The target is the central domain-containing protein of the tRNA-specific 2-thiouridylase MnmA-like type from Cloacibacterium. Its site combines helix, strand and loop residues, with hydrophobic side chains among charged ones. The binder is an antibody Fv with heavy (HC) and light (LC) chains, each numbered sequentially. All structures and binding outcomes here are computed, not measured.

Target sequence: MNQKGQIVEILSSSLIYKSDILSNLSTETDFLSASQKRQYSLFDGILVGEHEGWTNFRLGQRKGINVGGKKKPLYVIGINKKENRIFVGEGIDHPGLFIKVVAIDKNEGLVYTNISTLENNTPVEVKIELENQTFIALFFEFKNYIFLKFDQLFRIDLFNHKLSIHYKNTMLLNIFIP

Starting design: VH: QVQLTESGPGLVAPSQSLSITCTVSGFLLFPFDIHWVRQPPGKGLEWLVVIDTGENNVYNSALKSRLSISKDNSKSQVFLKMNSLQTDDTAMYYCARGWSLMYWGQGTTLTVSS VL: DIELTQSPATLSVTPGDSVSLSCRASQSVNKLLHWYQQKSHESPRLLIKYKDTQNSGIPSRFSGSGSGTDFTLSINSVETEDFGMYFCQQNFNDPYTFGGGTKLEIK

Co-folded model of the target and the binder:
């Protein structure tokens, strides 16, 4: 494989992680920047190594990051497919590993048609495959995305599974988040 | 068991500073926002401050010049500091977790008296 | 800041009565209004979240209603254990705010 790319480390102290207080997100761009679709750039971090291709990596992944000299394990916190870059953070508590907002791209084959009847800020139940817990999120719909805003942080790799959204015991959406 | 426990000095003289600690157990502190709320004797609840997961803090506007909040995720502790104490800062001080403040500590009493 | 005004300040009732407690917000808080009970010498207890959803373990005699700026906590057939303070709280905008409380006391 000759598709070498850069590994960029984002420090946990980065200003990227200065988030608004929970109730201050208002635009689709605000929600995206708080979600797993947050974009990192080369200028957000420090070049620390190379990789053999972005296709070998998933968000939250620890294995296969060949960068020495760190006190704690590195984790994949972002992937830029176009630039063939991966972004990593040091330690299991790195803020890039966690989100309060899940973005669902409306162009990814939504299963149900009734989702557009909910008002923004409506509390919904979220069930995640392989999790026994039901979570409460606030629902938001914009032009291109649906967002689920939670009152706690979740690991970004928790959402590598199916999830379903329920309102008053009715399933409104069942989807994989890529 | 989700549990929050406040600890503090109990009695403090006017003009001194307060430092109280919320120690959490039964959950990792890191993913959650922690709030402080106080209640003067015989009065209602007054929200003071939240520390969010990124340490972006929001303060009660009347008190923000005297308040600061910090945390140590490795010790599972949140620290509230208040300067320039006066007798009307006498209250029960609670820490609580979540948007709907589902989980509350038992509270710690602060008396500001000479 | 969003002000929450609770009324009445005090309700004196006999066990078995049904009562309604009011919370009015200075601007819309959508559905993000919560109700707490506080008995003497205890921490507050969450009763109703998101205007109308009972918290786990709360007796069915407690219910919430309303939207926007006007919210009601209803207690059907008050029991002796229900006497105490009741507070509403909003988390729609920062900072979070509480109402001044309603005292439910025995007549």
């Amino acid at each position: 494989m000759n598709q070498k790319g850069q590994i960029v480390e984002i420090l946990s102290s980065s200003l990227i992680y200065k988030s608004d207080i929970l109730s201050n997100l208002s635009t689709e761009t605000d929600f995206l920047s708080a979600s797993q679709k947050r974009q990192y750039s080369l200028f957000d971090g420090i070049l620390v190594g190379e990789h053999e291709g972005w296709t070998n990596f998933r968000l939250g992944q620890r294995k296969g990051i060949n960068v020495g000299g760190k006190k704690k394990p590195l984790y994949v916190i972002g992937i830029n497919k176009k630039e063939n870059r991966i972004f990593v953070g040091e330690g299991i508590d790195h803020p890039g590993l966690f989100i309060k907002v899940v973005a669902i791209d409306k162009n990814e084959g939504l299963v149900y048609t009734n989702i557009s009847t909910l008002e923004n800020n409506t509390p919904v139940e979220v069930k995640i495959e392989l999790e026994n817990q039901t979570f409460i999120a606030l629902f938001f719909e914009f032009k291109n995305y649906i967002f689920l805003k939670f009152d706690q942080l979740f690991r970004i790799d928790l959402f590598n599974h199916k999830l379903s959204i329920h309102y008053k015991n009715t399933m409104l959406l069942n989807i994989f988040i890529p | 068991q989700v549990q929050l426990t406040e600890s503090g000095p109990g009695l403090v003289a006017p003009s001194q500073s307060l430092s109280i600690t919320c120690t959490v157990s039964g959950f990792l502190l890191f993913p959650f926002d922690i709030h402080w709320v106080r209640q003067p004797p015989g009065k209602g609840l007054e929200w003071l401050v939240v520390i969010d997961t990124g340490e972006n803090n929001v303060y009660n506007s009347a008190l923000k010049s005297r308040l600061s909040i910090s945390k140590d995720n490795s010790k599972s502790q949140v620290f509230l500091k208040m300067n320039s104490l006066q007798t009307d800062d006498t209250a029960m001080y609670y820490c609580a977790r979540g948007w709907s403040l589902m989980y509350w500590g038992q509270g710690t009493t602060l008396t500001v008296s000479s | 800041d969003i002000e929450l005004t609770q009324s009445p300040a005090t309700l004196s009732v006999t066990p078995g009565d049904s009562v309604s407690l009011s919370c009015r917000a200075s601007q819309s808080v959508n559905k993000l209004l919560h109700w707490y009970q506080q008995k003497s010498h205890e921490s507050p207890r969450l009763l109703i979240k998101y205007k109308d959803t009972q918290n786990s373990g709360i007796p069915s005699r407690f219910s919430g209603s309303g939207s926007g700026t006007d919210f009601t906590l209803s207690i059907n057939s008050v029991e002796t254990e229900d006497f105490g303070m009741y507070f509403c709280q909003q988390n729609f905008n920062d900072p979070y705010t509480f109402g001044g409380g309603t005292k439910l006391e025995i007549k």

Round 1. Is N to S at LC position 91 predicted to help or harm binding?

Result: It harms it greatly, leaving no reliable modelled pose. LC N91, in CDR-L3, has no steady target contact, so contacts do not explain the loss. It may support the loop's shape.

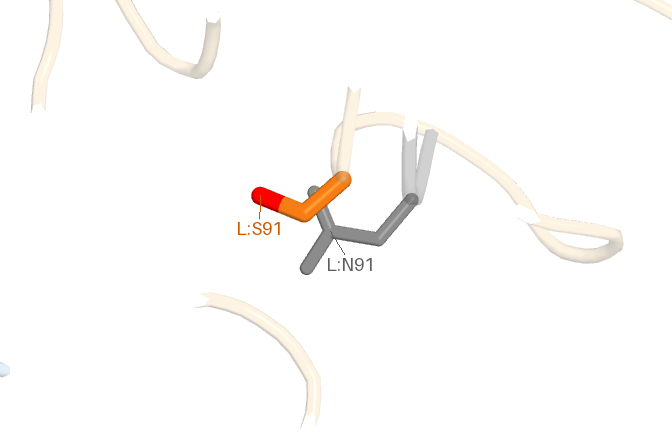
N to S at LC position 91, with the old side chain gray, the new one orange and no target residue (blue in these close-ups) near enough to draw. These views use one predicted model apiece and draw its polar contacts as dashes; the description keeps to bonds found in a majority of the models.

Round 2. With L to Y at LC position 32, does the binder still hold on as well?

Result: No, its predicted hold is far weaker. LC L32, in CDR-L1, packs against target L138, whereas the tyrosine variant cannot be placed confidently. A broad ring may crowd this hydrophobic contact.

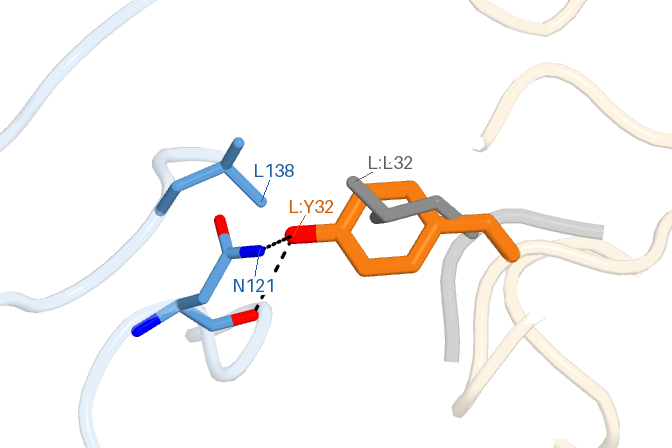
L to Y at LC position 32, beside target N121 and L138.

Round 3. Would F to Y at HC position 30, with G to Y at HC position 98, be an upgrade?

Result: No, a large predicted downgrade, with no dependable pose. HC F30 in CDR-H1 rests on target F98 and L153, while HC G98 in CDR-H3 grazes target D151. Either the added hydroxyl or the bulk replacing glycine could be responsible.

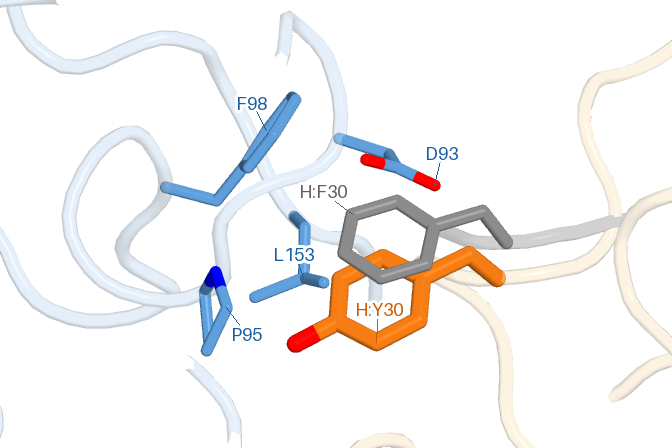
F to Y at HC position 30, laid onto the earlier design's pose, near target F98 and L153.

Round 4. Suppose the LC carries L to V at position 32 and D to G at position 94. Is it a poorer binder?

Result: Yes, far poorer in prediction, and its placement is uncertain. Valine may be too short to reach target L138. Glycine removes the CDR-L3 side chain of a residue that touches target I21 and hydrogen-bonds to S23. The two effects cannot be separated.

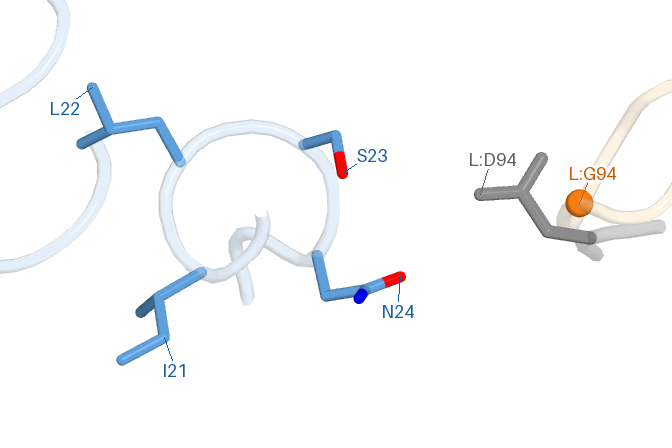
D to G at LC position 94, near target I21, L22, S23 and N24.

Round 5. Would I regret ordering L to Q at LC position 32?

Result: Probably, as predicted binding gets much worse and no convincing pose emerges. Glutamine is near leucine in size, but its polar amide is likely a poor partner for target L138.

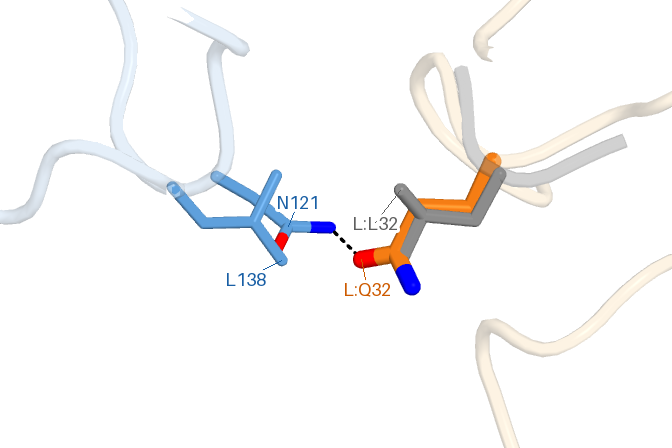
L to Q at LC position 32, beside target N121 and L138.

Round 6. What does M to E at HC position 102 do to the interaction?

Result: It tightens the modelled interaction, and this variant becomes the current lead. HC M102, in CDR-H3, has no steady target contact. Glutamate sits near target D151, where like charges should repel, so the contacts leave the gain unexplained.

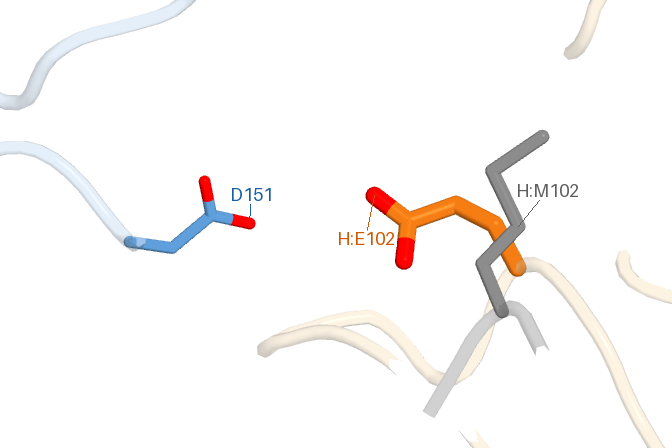
M to E at HC position 102, near target D151.

Round 7. Does L to M at LC position 32 help or harm?

Result: It harms predicted binding, and the current lead stays. Methionine keeps the packing on target L138 and also reaches N121. With tyrosine and glutamine failing too, the position seems to prefer leucine's compact, branched hydrophobic shape.

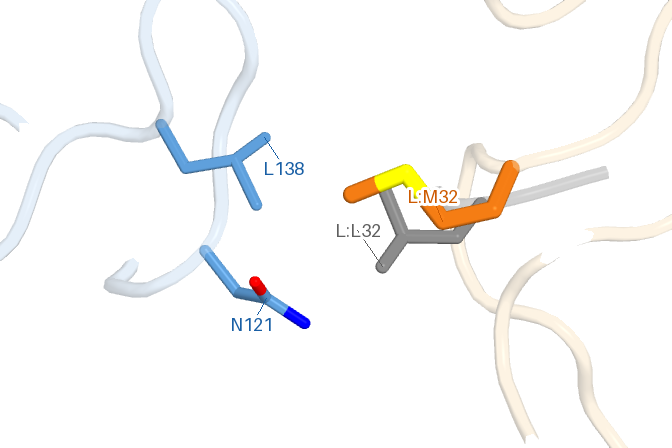
L to M at LC position 32, beside target N121 and L138.

Round 8. With P to K at HC position 31, does the binder hold on as well?

Result: Yes, and far better in the model, making this the current lead. In CDR-H1, proline offers a backbone hydrogen bond to target L153. Lysine keeps it and adds packing on target F98 and L153. No salt bridge appears, so its long hydrocarbon stem may matter more than its charge.

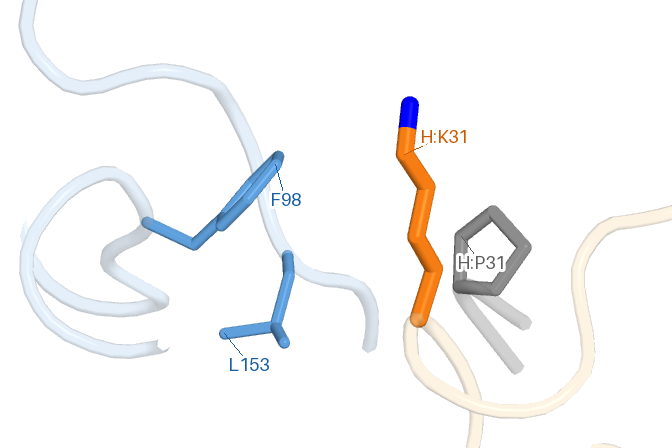
P to K at HC position 31, beside target F98 and L153.

Round 9. Would T to I at HC position 53 be an upgrade?

Result: No, a steep predicted downgrade. HC T53, in CDR-H2, packs on target K100 and L153. Isoleucine keeps L153 but trades K100 for I21, and LC K31 loses touch with target T122. The extra bulk may shift how the antibody sits.

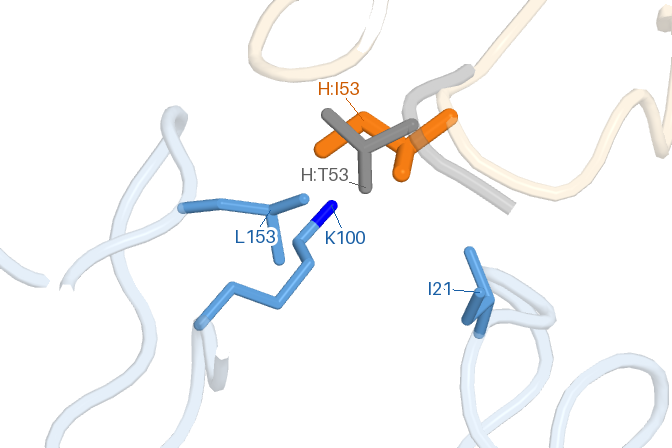
T to I at HC position 53, among target I21, K100 and L153.

Round 10. Suppose T to L at HC position 53 is present. Is the binder poorer?

Result: Yes, it is predicted to be poorer. Leucine also keeps target L153 and loses K100. Both larger hydrophobic replacements give up that contact, suggesting that small, polar threonine better suits a spot beside a lysine.

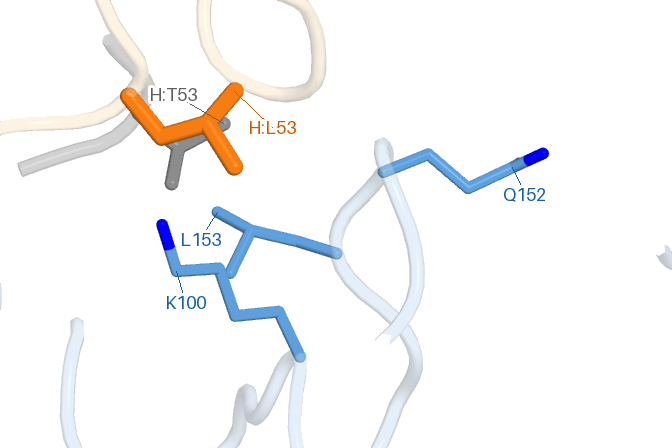
T to L at HC position 53, among target K100, Q152 and L153.

Round 11. Would I regret ordering F to V at HC position 30 with D to E at LC position 52?

Result: Probably, since computed binding gets worse. Valine loses target F98 and only brushes L153. In CDR-L2, LC D52 has no steady contact, and glutamate just reaches target K168. Lost aromatic packing is a plausible cause, though this pair cannot establish it.

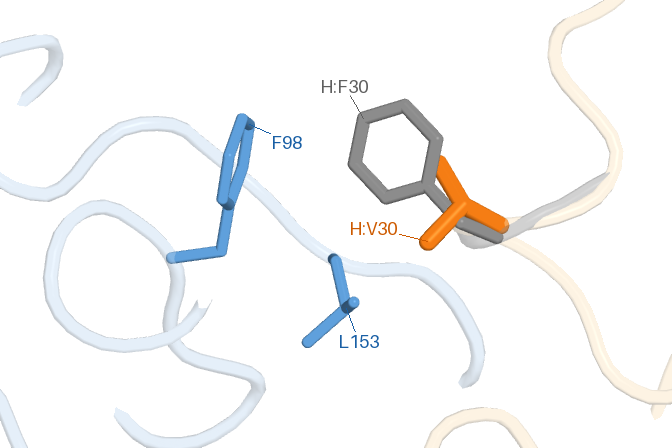
F to V at HC position 30, near target F98 and L153.

Round 12. What does K to N at LC position 31 do to the interaction?

Result: Nothing notable in prediction, and the current lead stays. This CDR-L1 lysine lies against target T122 and P123, while asparagine keeps only P123. Neither the charge nor the T122 contact seems essential.

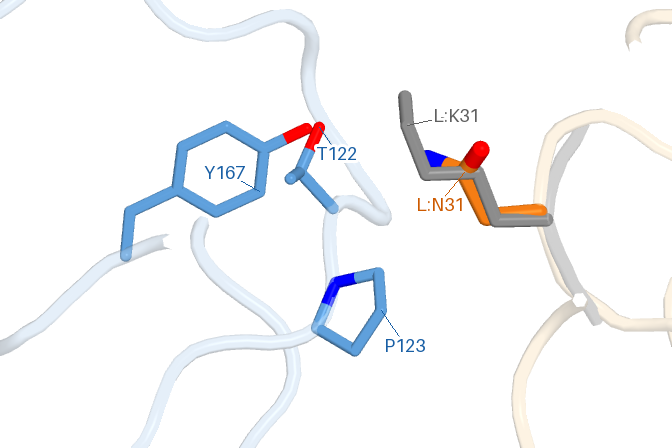
K to N at LC position 31, near target T122, P123 and Y167.

Round 13. Does K to S at HC position 31, with Y to N at LC position 50, help or harm?

Result: The pair harms predicted binding. Serine keeps the backbone bond to target L153 but loses the packing on F98 and L153. In CDR-L2, asparagine retains target P123 but not tyrosine's contact with I136. Elsewhere, HC W99 loses its backbone hydrogen bond to target D151, HC E102 no longer lies near D151, and LC K31 leaves target T122. Either smaller side chain could contribute.

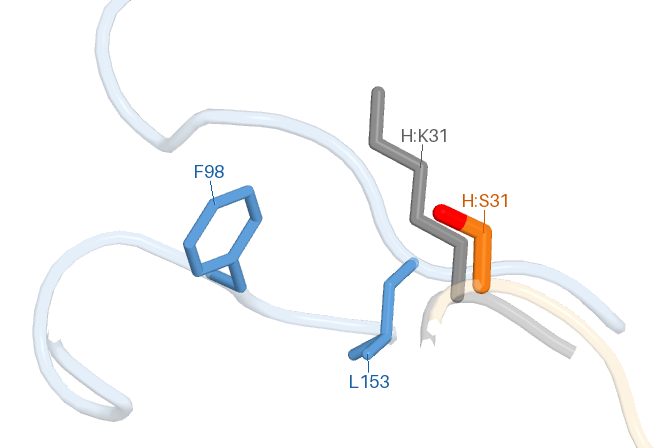
K to S at HC position 31, beside target F98 and L153.

Round 14. With F to V at HC position 30 alone, does the binder hold on as well?

Result: No, the modelled hold is far weaker. Valine again misses target F98 and scarcely meets L153, so it appears too short for this patch. The milder loss in round 11 hints that LC E52 compensates somewhat, but that mutation is not tested alone.

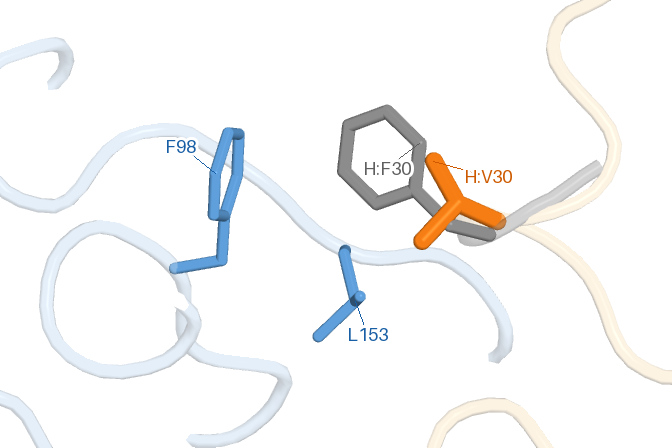
F to V at HC position 30, near target F98 and L153.

Round 15. Would F to M at HC position 30, with K to S at LC position 31, be an upgrade?

Result: No, more of a wash in prediction, so neither is kept. Methionine retains target F98 but not L153, and serine retains target P123 but not T122. HC W99 also loses its backbone bond to target D151. Reaching target F98 may matter more than being aromatic, although the paired mutation limits that inference.

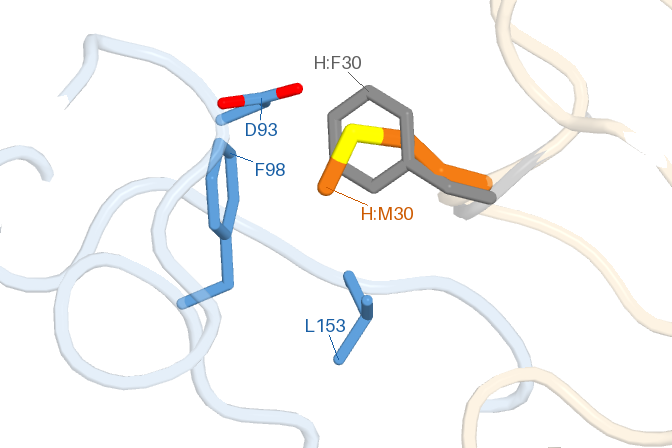
F to M at HC position 30, near target D93, F98 and L153.

Round 16. Suppose the LC carries N to K at position 30 and P to A at position 95. Is it a poorer binder?

Result: No, a better one by prediction, and both mutations enter the current lead. In CDR-L1, lysine turns a hydrogen bond with target E119 into a salt bridge. LC position 95, in CDR-L3, has no steady contact either way. HC N56 gains a hydrogen bond to target S23, while LC K31 leaves target T122. The charge pairing is a plausible reason, but the alanine could also contribute.

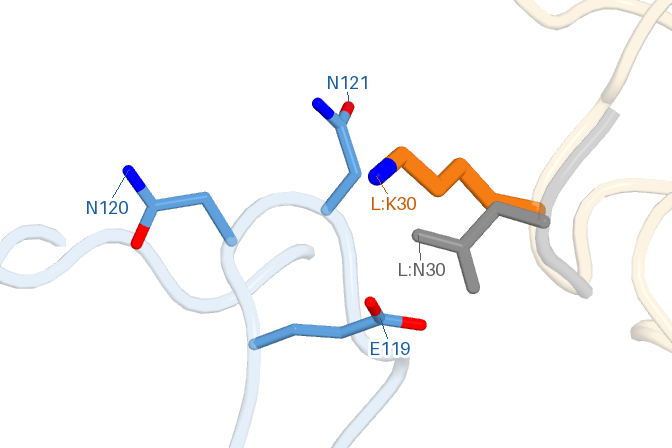
N to K at LC position 30, near target E119, N120 and N121.

Round 17. Would I regret ordering G to S at HC position 54 with K to Y at LC position 30?

Result: Not really, as predicted binding is about unchanged, and the current lead stays. In CDR-H2, glycine skims target S19 and serine skims L22. Tyrosine replaces the salt bridge with packing on target E119 and N121, and HC F30 regains target L153. New packing may offset the lost charge pair.

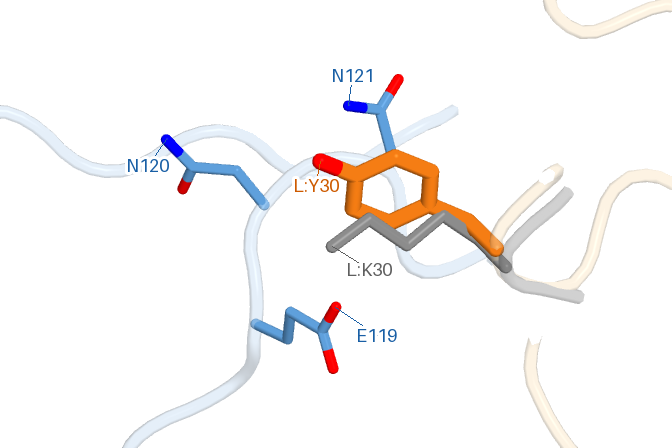
K to Y at LC position 30, near target E119, N120 and N121.

The best design is the lead from round 16, with a confidently modelled interface and far better predicted binding than the start. It carries P to K at HC position 31, M to E at HC position 102, N to K at LC position 30 and P to A at LC position 95.

Final design: VH: QVQLTESGPGLVAPSQSLSITCTVSGFLLFKFDIHWVRQPPGKGLEWLVVIDTGENNVYNSALKSRLSISKDNSKSQVFLKMNSLQTDDTAMYYCARGWSLEYWGQGTTLTVSS VL: DIELTQSPATLSVTPGDSVSLSCRASQSVKKLLHWYQQKSHESPRLLIKYKDTQNSGIPSRFSGSGSGTDFTLSINSVETEDFGMYFCQQNFNDAYTFGGGTKLEIK

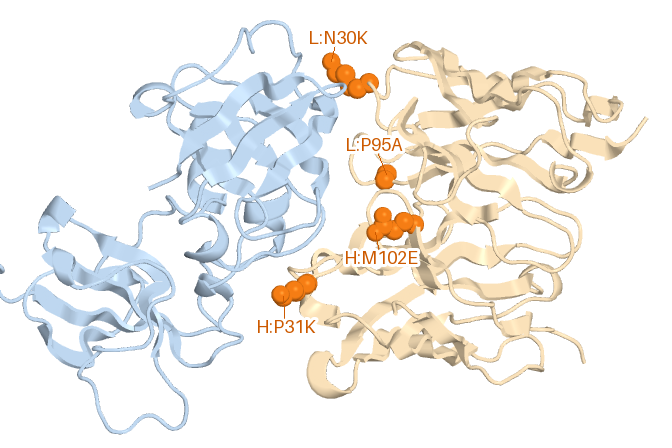
The final complex, with the target pale blue, the binder pale orange and side chains that differ from the start as orange spheres.

The predictions favor long side chains against target F98 and L153: phenylalanine, or perhaps methionine, at HC position 30, and lysine at HC position 31. They favor threonine at HC position 53 beside target K100, and leucine at LC position 32 against target L138. Target E119 appears to accept lysine or tyrosine at LC position 30, while LC position 31 tolerates smaller polar residues. HC E102 and LC N91 are preferred for reasons the contacts do not reveal.

The final model also rests on LC Y50 against target P123 and I136, HC W99 against target L138 and K149 to D151, and salt bridges from HC D33 to target K100 and LC D52 to target K168, though none is probed alone. The predictions argue against valine at HC position 30, larger hydrophobic residues at HC position 53, serine at LC position 91 and every replacement tried for LC L32.